Biochemist: The target is a transcriptional regulator from Ornithobacterium rhinotracheale, possibly just one domain of it, and the binder is an antibody Fv.

Target sequence: MKTITKQKSKFKVGERVLISPEVTHKENWIEGVVIDVEDNPFVGFVISAETKDENIYFEKEYLFKKINE

Starting antibody: VH: QVQLLESGAVLARPGTSVKISCKASGFTSTKDIMHWVKQRPGQGLEWIGGNAPETGETMYDPKFQGRVTITADTSTSTVFMELSSLRSEDTAVYYCARLLRNSKLYWGQGTLVTVSS VL: DIQMTQSPSSLSASVGDRVTITCKASQDVGVLLSWYQQKPEKAPKSLIYYADWLADGVPSRFSGSGSGTDYTLTISSLQPEDFATYYCLQLYSKPLTFGGGTKVEIK

Predicted complex (target, then binder):
Amino acid sequence: MKTITKQKSKFKVGERVLISPEVTHKENWIEGVVIDVEDNPFVGFVISAETKDENIYFEKEYLFKKINE
Amino acid sequence: QVQLLESGAVLARPGTSVKISCKASGFTSTKDIMHWVKQRPGQGLEWIGGNAPETGETMYDPKFQGRVTITADTSTSTVFMELSSLRSEDTAVYYCARLLRNSKLYWGQGTLVTVSS
Amino acid sequence: DIQMTQSPSSLSASVGDRVTITCKASQDVGVLLSWYQQKPEKAPKSLIYYADWLADGVPSRFSGSGSGTDYTLTISSLQPEDFATYYCLQLYSKPLTFGGGTKVEIK
């Protein structure tokens, strides 16, 4: 028996996001652009986001938040 | 720093084919896509297609499908574009461009192809 | 295919003027939009990527804004070296599509 649950991430590729200091080890949440969204069967959605200093952060969805909210 | 060097200008007759090259040097990534862009004299920029080195996948704008073939030689970091059945509207500068992760686009110097009878 | 409608197609301006160029996408491209400057017989030069991130070496008088479908390139005080043609490009989906270009000419 297979069960498919189709859920969408609250983030999409091409969206601006804030990246948690817990991930970046910086003082504040910093801005990035989502470059990939992966539906991982073990940990759920994993977001890749690029920052202006050309770093890429690859982490679980809860470590990101919407801009202006 | 990435540099893209394109092959030299070509003068060709209608109905023939041309194959031009674009060699990448410097830092590269398997995530970079190599693109070809057409610009007719006095006109805008038009995407032709691209090659993804990581997967070997080649993509074309439907307007060019059937007459354009994009290939790559990863051992030399070189991408090729072949255009067949040349006609006068194919007279253009052809740019190769390297796209870094949907963000930065690095351009070659352009290859002028002139088609004259 | 995503269509990019760039306006105006040309404009005349004087040194020191504020110049605004727009691109409108036929569907949401997020911030996956870039701007290029091209001078005659030269390859395009990257100005802005991800809608509002300045490329290295680009003067701060250039700025970008927008997301979704409406994007703007602004030159706050036009300089003599800024007379050129400007293009937007959407990087959201294939085929990649350029705006039609905006030629900025001296008045």

What does the site look like?

Structural biologist: Numbering each chain sequentially, the target offers strand residues including Gly14, Arg16, Val33, Ile35, Glu50 and Glu54, with Lys12, Val13 and Lys52 in loops. Light-chain Asp28 and Asp52 form salt bridges with target Lys12 and Arg16, and heavy-chain Lys104 forms one with target Glu54. Light-chain Val31, Tyr50 and Trp53 gather around target Val33. All structures and effects of mutations here come from computational prediction, not measurement.

Biochemist: What happens with light-chain Gly30Asn, Leu32Trp and Leu54Glu together?

Structural biologist: Computed binding drops steeply, so the starting antibody remains the incumbent, the design to beat. Originally, Leu32 rests against target Gly14, while Gly30 grazes that residue and Leu54 grazes target Lys52. The mutant has no reliable placement on the target, and the three effects cannot be separated.

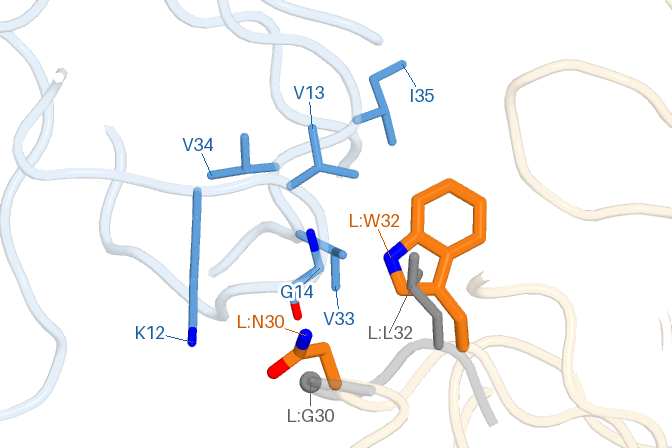
Light-chain Leu32Trp and Gly30Asn near target Val13, Gly14 and Val33, with old side chains gray, new ones orange and target residues blue. These views use one predicted model apiece and draw its polar contacts as dashes; the text counts only contacts that most of the models share.

Biochemist: And light-chain Val29Ile, in CDR-L1?

Structural biologist: It is predicted to strengthen binding and becomes the incumbent. Neither residue keeps contact with the target. The extra methyl group might help settle the loop, but the contacts offer no explanation.

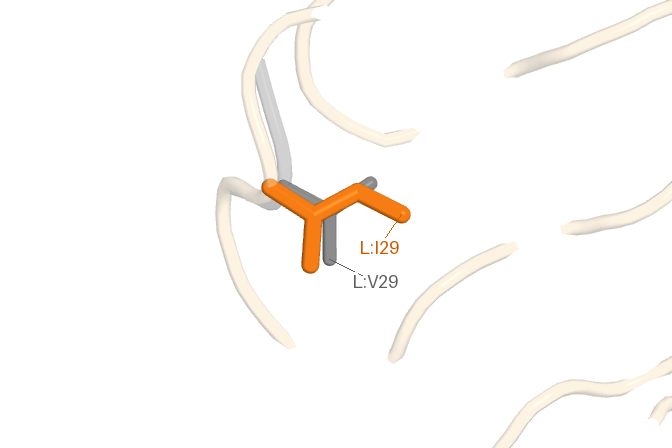
Light-chain Val29Ile, with no target residue close enough to draw.

Biochemist: What about heavy-chain Glu54Gly with light-chain Leu91Tyr and Pro95Leu?

Structural biologist: That mutant scores below the incumbent and is dropped. These CDR-H2 and CDR-L3 positions have no persistent target contact before or after. Adding glycine and removing proline can loosen loops, so the cost may be indirect.

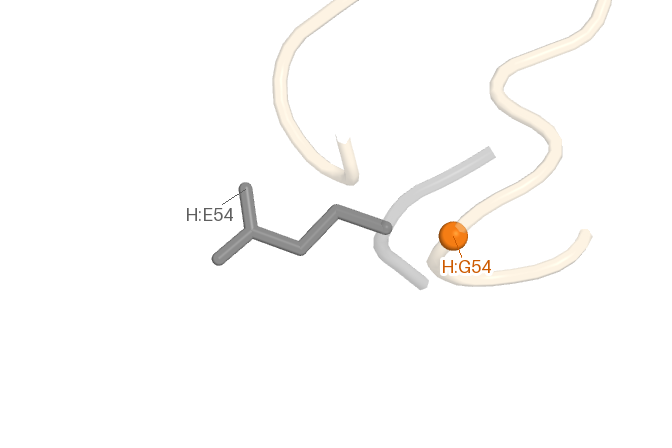
Heavy-chain Glu54Gly, with no target residue within drawing range.

Biochemist: How does light-chain Leu32Tyr fare?

Structural biologist: It is a poorer predicted binder, so leucine stays. Tyrosine still lies against target Gly14 and adds a hydrogen bond to its backbone. However, light-chain Val31 trades its own backbone hydrogen bond with Gly14 for simple packing, Asp28 loses its salt bridge to target Lys12, and Tyr50 stops packing against target Glu50. The larger ring seems to gain one bond by unsettling its neighbours.

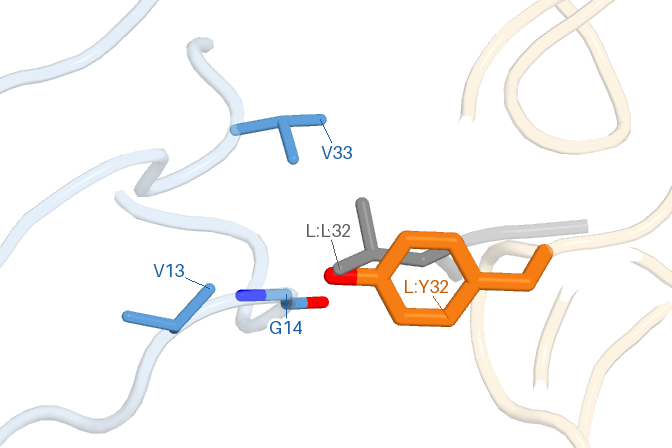
Light-chain Leu32Tyr beside target Val13, Gly14 and Val33.

Biochemist: Take heavy-chain Asn102Arg with light-chain Leu32Val and Leu91Gly.

Structural biologist: Computed binding goes up, and all three are carried forward. In CDR-H3, Asn102 only brushes target Ile35, whereas arginine lies against target Val13 and Ile35 and hydrogen-bonds to the Ile35 backbone. Its long aliphatic stem and polar tip suit that double role. Light-chain Val32 only skims target Gly14, and position 91 stays off the target. Heavy-chain Arg101 also gains packing against target Glu50, as does light-chain Tyr92 against target Val13. The credit belongs to the combination.

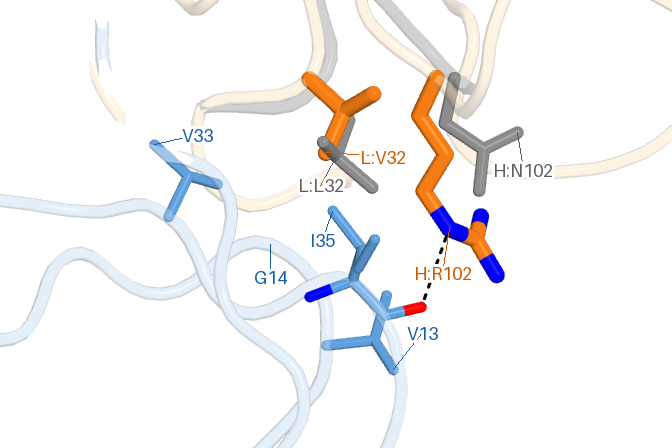
Heavy-chain Asn102Arg and light-chain Leu32Val with target Val13, Gly14, Val33 and Ile35.

Biochemist: What does light-chain Gly30Ser do?

Structural biologist: It is predicted to weaken binding severely and is rejected. Glycine just reaches target Gly14, and with serine the antibody has no dependable pose. There may be no room for a side chain, or CDR-L1 may need a backbone shape that glycine adopts most easily.

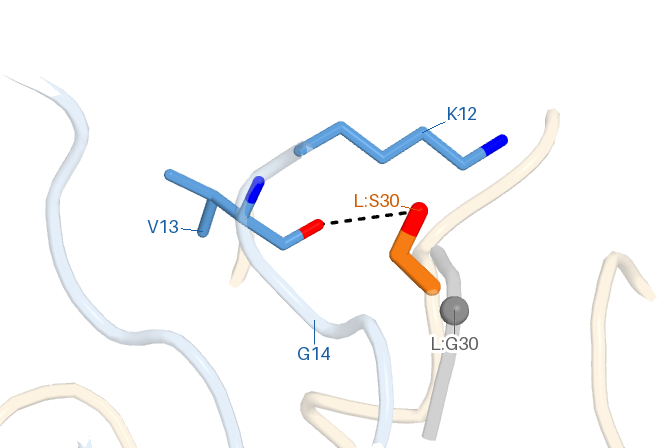
Light-chain Gly30Ser near target Lys12, Val13 and Gly14.

Biochemist: And light-chain Asp52Glu, in CDR-L2?

Structural biologist: Predicted binding is essentially unchanged, so aspartate stays. Glutamate keeps the salt bridge to target Arg16 and adds packing against it, but brings its negative charge near target Glu31. Heavy-chain Arg101 also loses its packing on target Glu50 and its hydrogen bond to the target Glu54 backbone. Gains and losses may cancel.

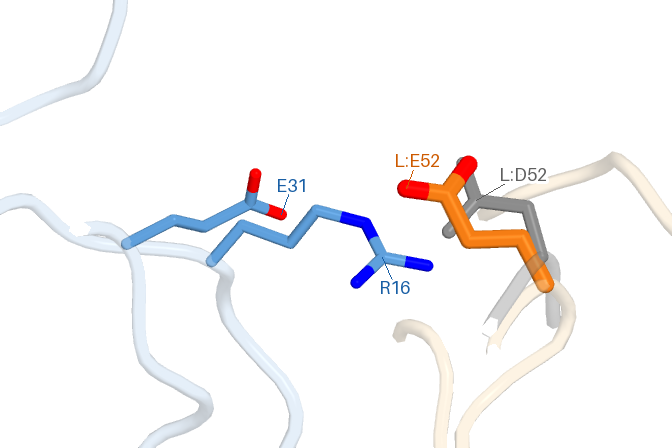
Light-chain Asp52Glu with target Arg16 and Glu31.

Biochemist: Suppose we combine light-chain Gly30Asp, Val32Gln and Tyr49Arg.

Structural biologist: The mutant scores far below the incumbent and is discarded. Gly30 and Val32 lightly touch target Gly14, and framework Tyr49 lightly touches target Lys52, but afterwards no pose is trustworthy. Given the serine result, losing Gly30 could be enough, which leaves the other two mutations unjudged.

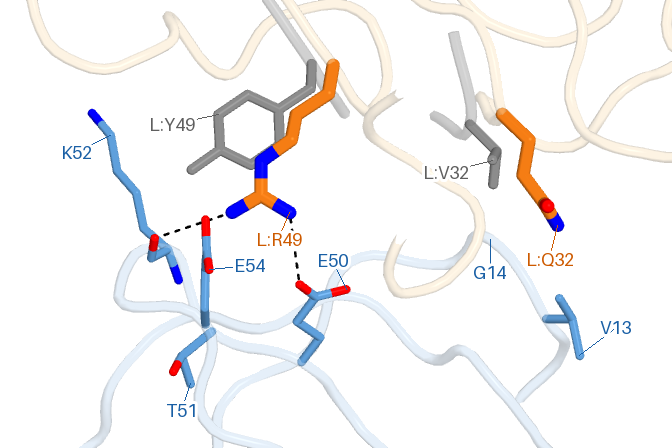
Light-chain Tyr49Arg and Val32Gln with target Gly14, Glu50, Lys52 and Glu54.

Biochemist: What comes of heavy-chain Arg101Ser?

Structural biologist: It is a better predicted binder and takes over as incumbent. Arginine packs against target Glu50 and Ile56, forms a salt bridge with Glu50 and hydrogen-bonds to the target Glu54 backbone. Serine makes only a hydrogen bond to Glu50. Perhaps a short polar group satisfies that carboxylate without the cost of fitting a long, flexible chain. More contacts need not mean a better design.

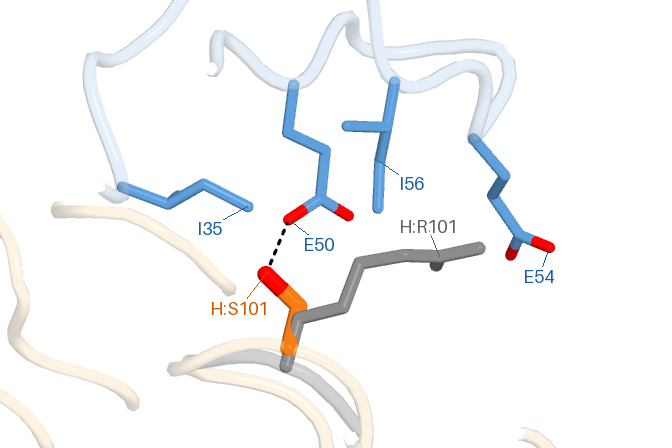
Heavy-chain Arg101Ser among target Ile35, Glu50, Glu54 and Ile56.

Biochemist: How about light-chain Tyr49Asp?

Structural biologist: Computed binding holds about level, and tyrosine is retained. In this setting neither residue has a lasting target contact, which may be why such a different side chain is tolerated.

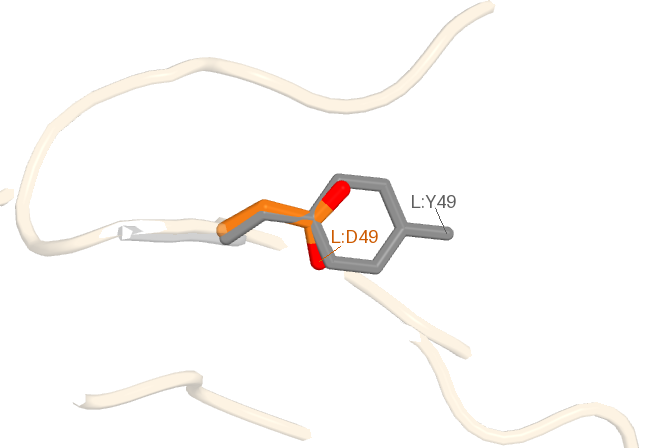
Light-chain Tyr49Asp, with no target residue near enough to show.

Biochemist: And heavy-chain Arg102Gly with light-chain Gly30Tyr and Tyr92Phe?

Structural biologist: Computed binding goes down sharply, so the incumbent stands. No credible pose remains. Glycine cannot supply arginine's packing against target Val13 and Ile35, while Tyr92, also against Val13, loses its hydroxyl. But Gly30 beside target Gly14 is replaced too, and that alone might account for the result.

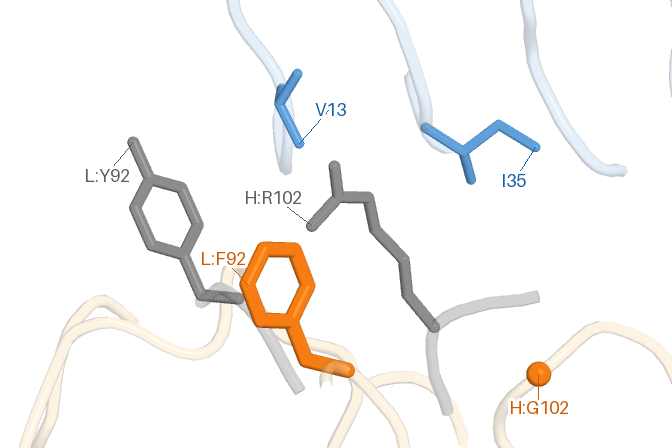
Heavy-chain Arg102Gly and light-chain Tyr92Phe with target Val13 and Ile35.

Biochemist: What about heavy-chain Ser101Asp and Tyr106Asp with light-chain Val31Tyr?

Structural biologist: This is a much poorer predicted binder, and none is kept. Ser101 hydrogen-bonds to target Glu50 and Tyr106 grazes target Glu54, so aspartates could be repelled. Val31 fits against target Arg16 and Val33 while bonding backbone to backbone with Gly14, and tyrosine could crowd that spot. With no reliable pose for the mutant, these remain guesses.

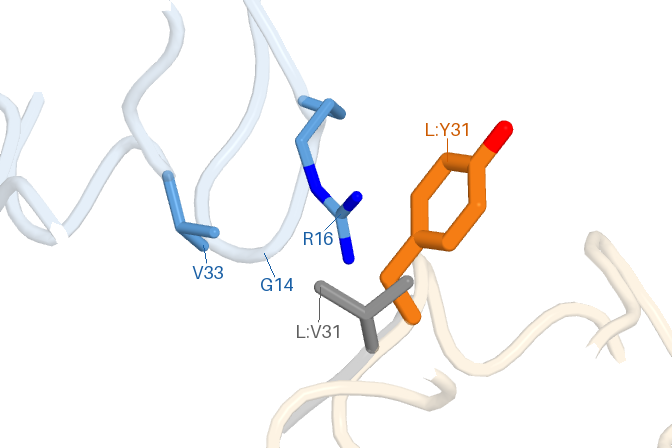
Light-chain Val31Tyr with target Gly14, Arg16 and Val33.

Biochemist: How does heavy-chain Tyr106Arg do?

Structural biologist: It scores below the incumbent, so tyrosine remains. The faint contact with target Glu54 disappears, and arginine forms no salt bridge in its place. An opposite charge nearby is apparently not enough, and the ring may help support CDR-H3.

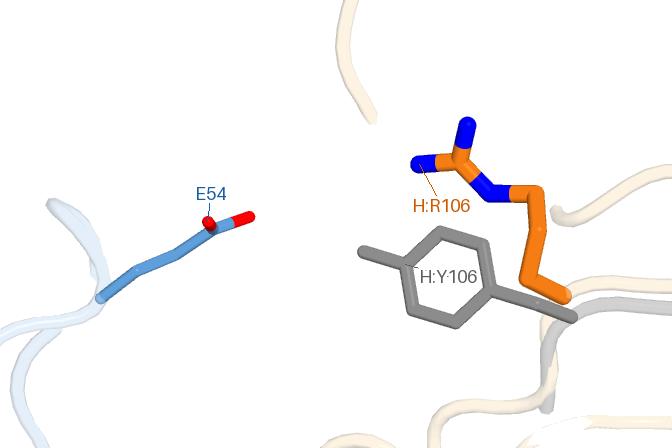
Heavy-chain Tyr106Arg and target Glu54.

Biochemist: And light-chain Gly30Ala?

Structural biologist: It is predicted to weaken binding drastically, and glycine stays. The light touch on target Gly14 gives way to an unresolved pose. Even a methyl group has this effect, which suggests that serine's problem is having a side chain at all.

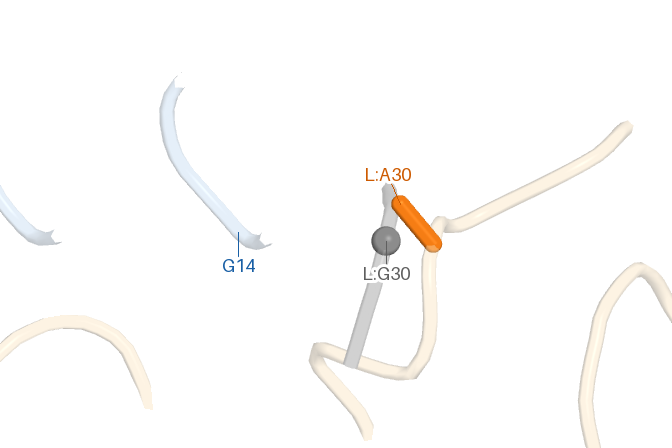
Light-chain Gly30Ala beside target Gly14.

Biochemist: What happens with heavy-chain Lys104His?

Structural biologist: The mutant scores about even with the incumbent and is not adopted. Lysine packs against target Glu54 and forms a salt bridge with it, whereas histidine makes no steady contact. That ion pair appears dispensable.

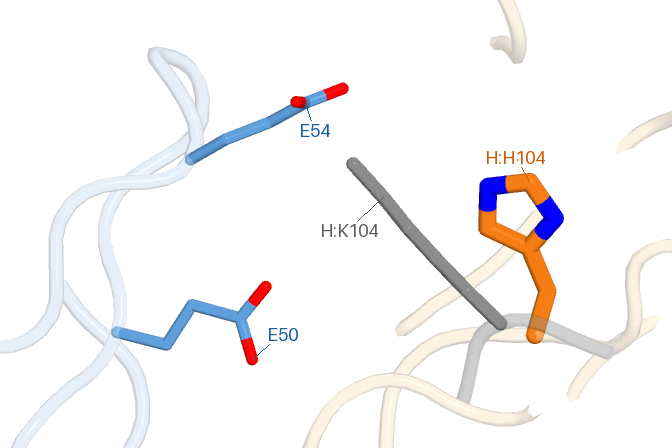
Heavy-chain Lys104His with target Glu50 and Glu54.

Biochemist: And heavy-chain Lys104Asn?

Structural biologist: Computed binding falls a long way, so lysine stays. The target Glu54 contacts vanish, as with histidine, but now heavy-chain Ser101 also loses its bond to target Glu50, and Arg102 its packing on target Val13. Light-chain Asp52 ends up near the like charge of target Glu31. I infer that this wider disturbance matters more than the missing salt bridge.

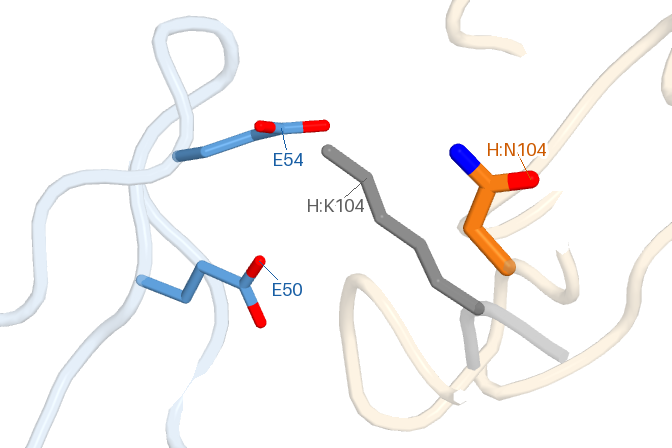
Heavy-chain Lys104Asn with target Glu50 and Glu54.

Biochemist: Consider heavy-chain Ser103His and Lys104Ile with light-chain Ala55Lys.

Structural biologist: The combination scores above the incumbent and replaces it. His103 hydrogen-bonds to target Glu50, where the shorter serine has no steady contact. Ile104 gives up lysine's contacts with target Glu54, and light-chain position 55 stays off the target. Meanwhile heavy-chain Leu100 gains packing against target Glu50 and Glu54, and Ser101 against target Ile35. CDR-H3 seems to seat better, though no single mutation can be credited.

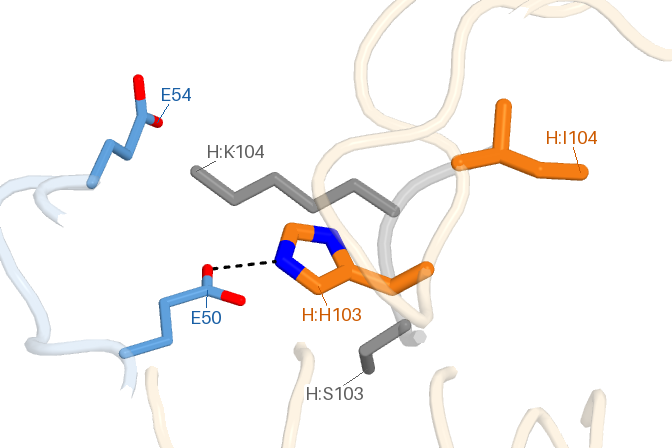
Heavy-chain Lys104Ile and Ser103His with target Glu50 and Glu54.

Biochemist: What does heavy-chain Leu100Phe do?

Structural biologist: Predicted binding barely moves, so leucine is kept. Phenylalanine preserves the packing against target Glu50 and Glu54 and extends to Ile56, but heavy-chain Ser101 loses its packing against target Ile35. It looks like an even exchange.

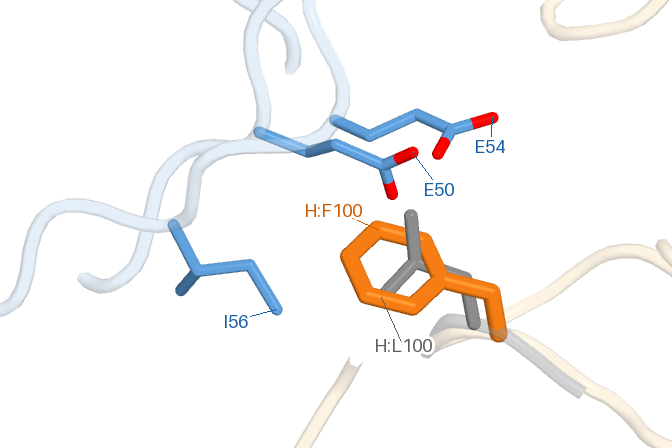
Heavy-chain Leu100Phe with target Glu50, Glu54 and Ile56.

Biochemist: Which design comes out best overall?

Structural biologist: The one carrying heavy-chain Arg101Ser, Asn102Arg, Ser103His and Lys104Ile, with light-chain Val29Ile, Leu32Val, Ala55Lys and Leu91Gly. It is a far better predicted binder than the start, with a confidently modelled interface.

Its sequence: VH: QVQLLESGAVLARPGTSVKISCKASGFTSTKDIMHWVKQRPGQGLEWIGGNAPETGETMYDPKFQGRVTITADTSTSTVFMELSSLRSEDTAVYYCARLLSRHILYWGQGTLVTVSS VL: DIQMTQSPSSLSASVGDRVTITCKASQDIGVVLSWYQQKPEKAPKSLIYYADWLKDGVPSRFSGSGSGTDYTLTISSLQPEDFATYYCLQGYSKPLTFGGGTKVEIK

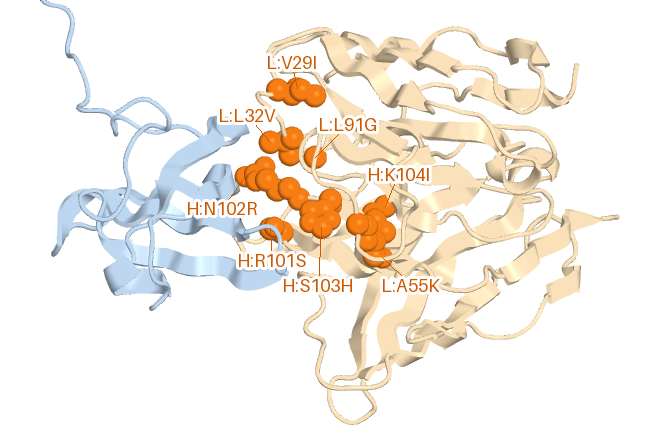
The whole final complex, with the target pale blue, the antibody pale orange and side chains that differ from the start as orange spheres.

Biochemist: So what does this target want from a binder?

Structural biologist: The predictions favor a close fit of CDR-L1 at target Gly14, with glycine at light-chain 30, Val31 bonding backbone to backbone, and a modest aliphatic residue at 32. Light-chain Asp28 and an acid at 52 meet target Lys12 and Arg16. Light-chain Tyr50 and Trp53 provide aromatic cover for target Val33, and Tyr92 for Val13.

On the heavy chain, the favored arrangement has Arg102 lying across target Val13 and Ile35, and hydrogen-bonding side chains, Ser101 and His103, meeting target Glu50. Leucine or phenylalanine at heavy-chain 100 packs against target Glu50 and Glu54, with Leu105 also against Glu54. Those two glutamates do not appear to need salt bridges.

The predictions argue against any side chain at light-chain 30, tyrosine at light-chain 32, asparagine at heavy-chain 104 and arginine at heavy-chain 106, and against buying one new contact at the expense of its neighbours.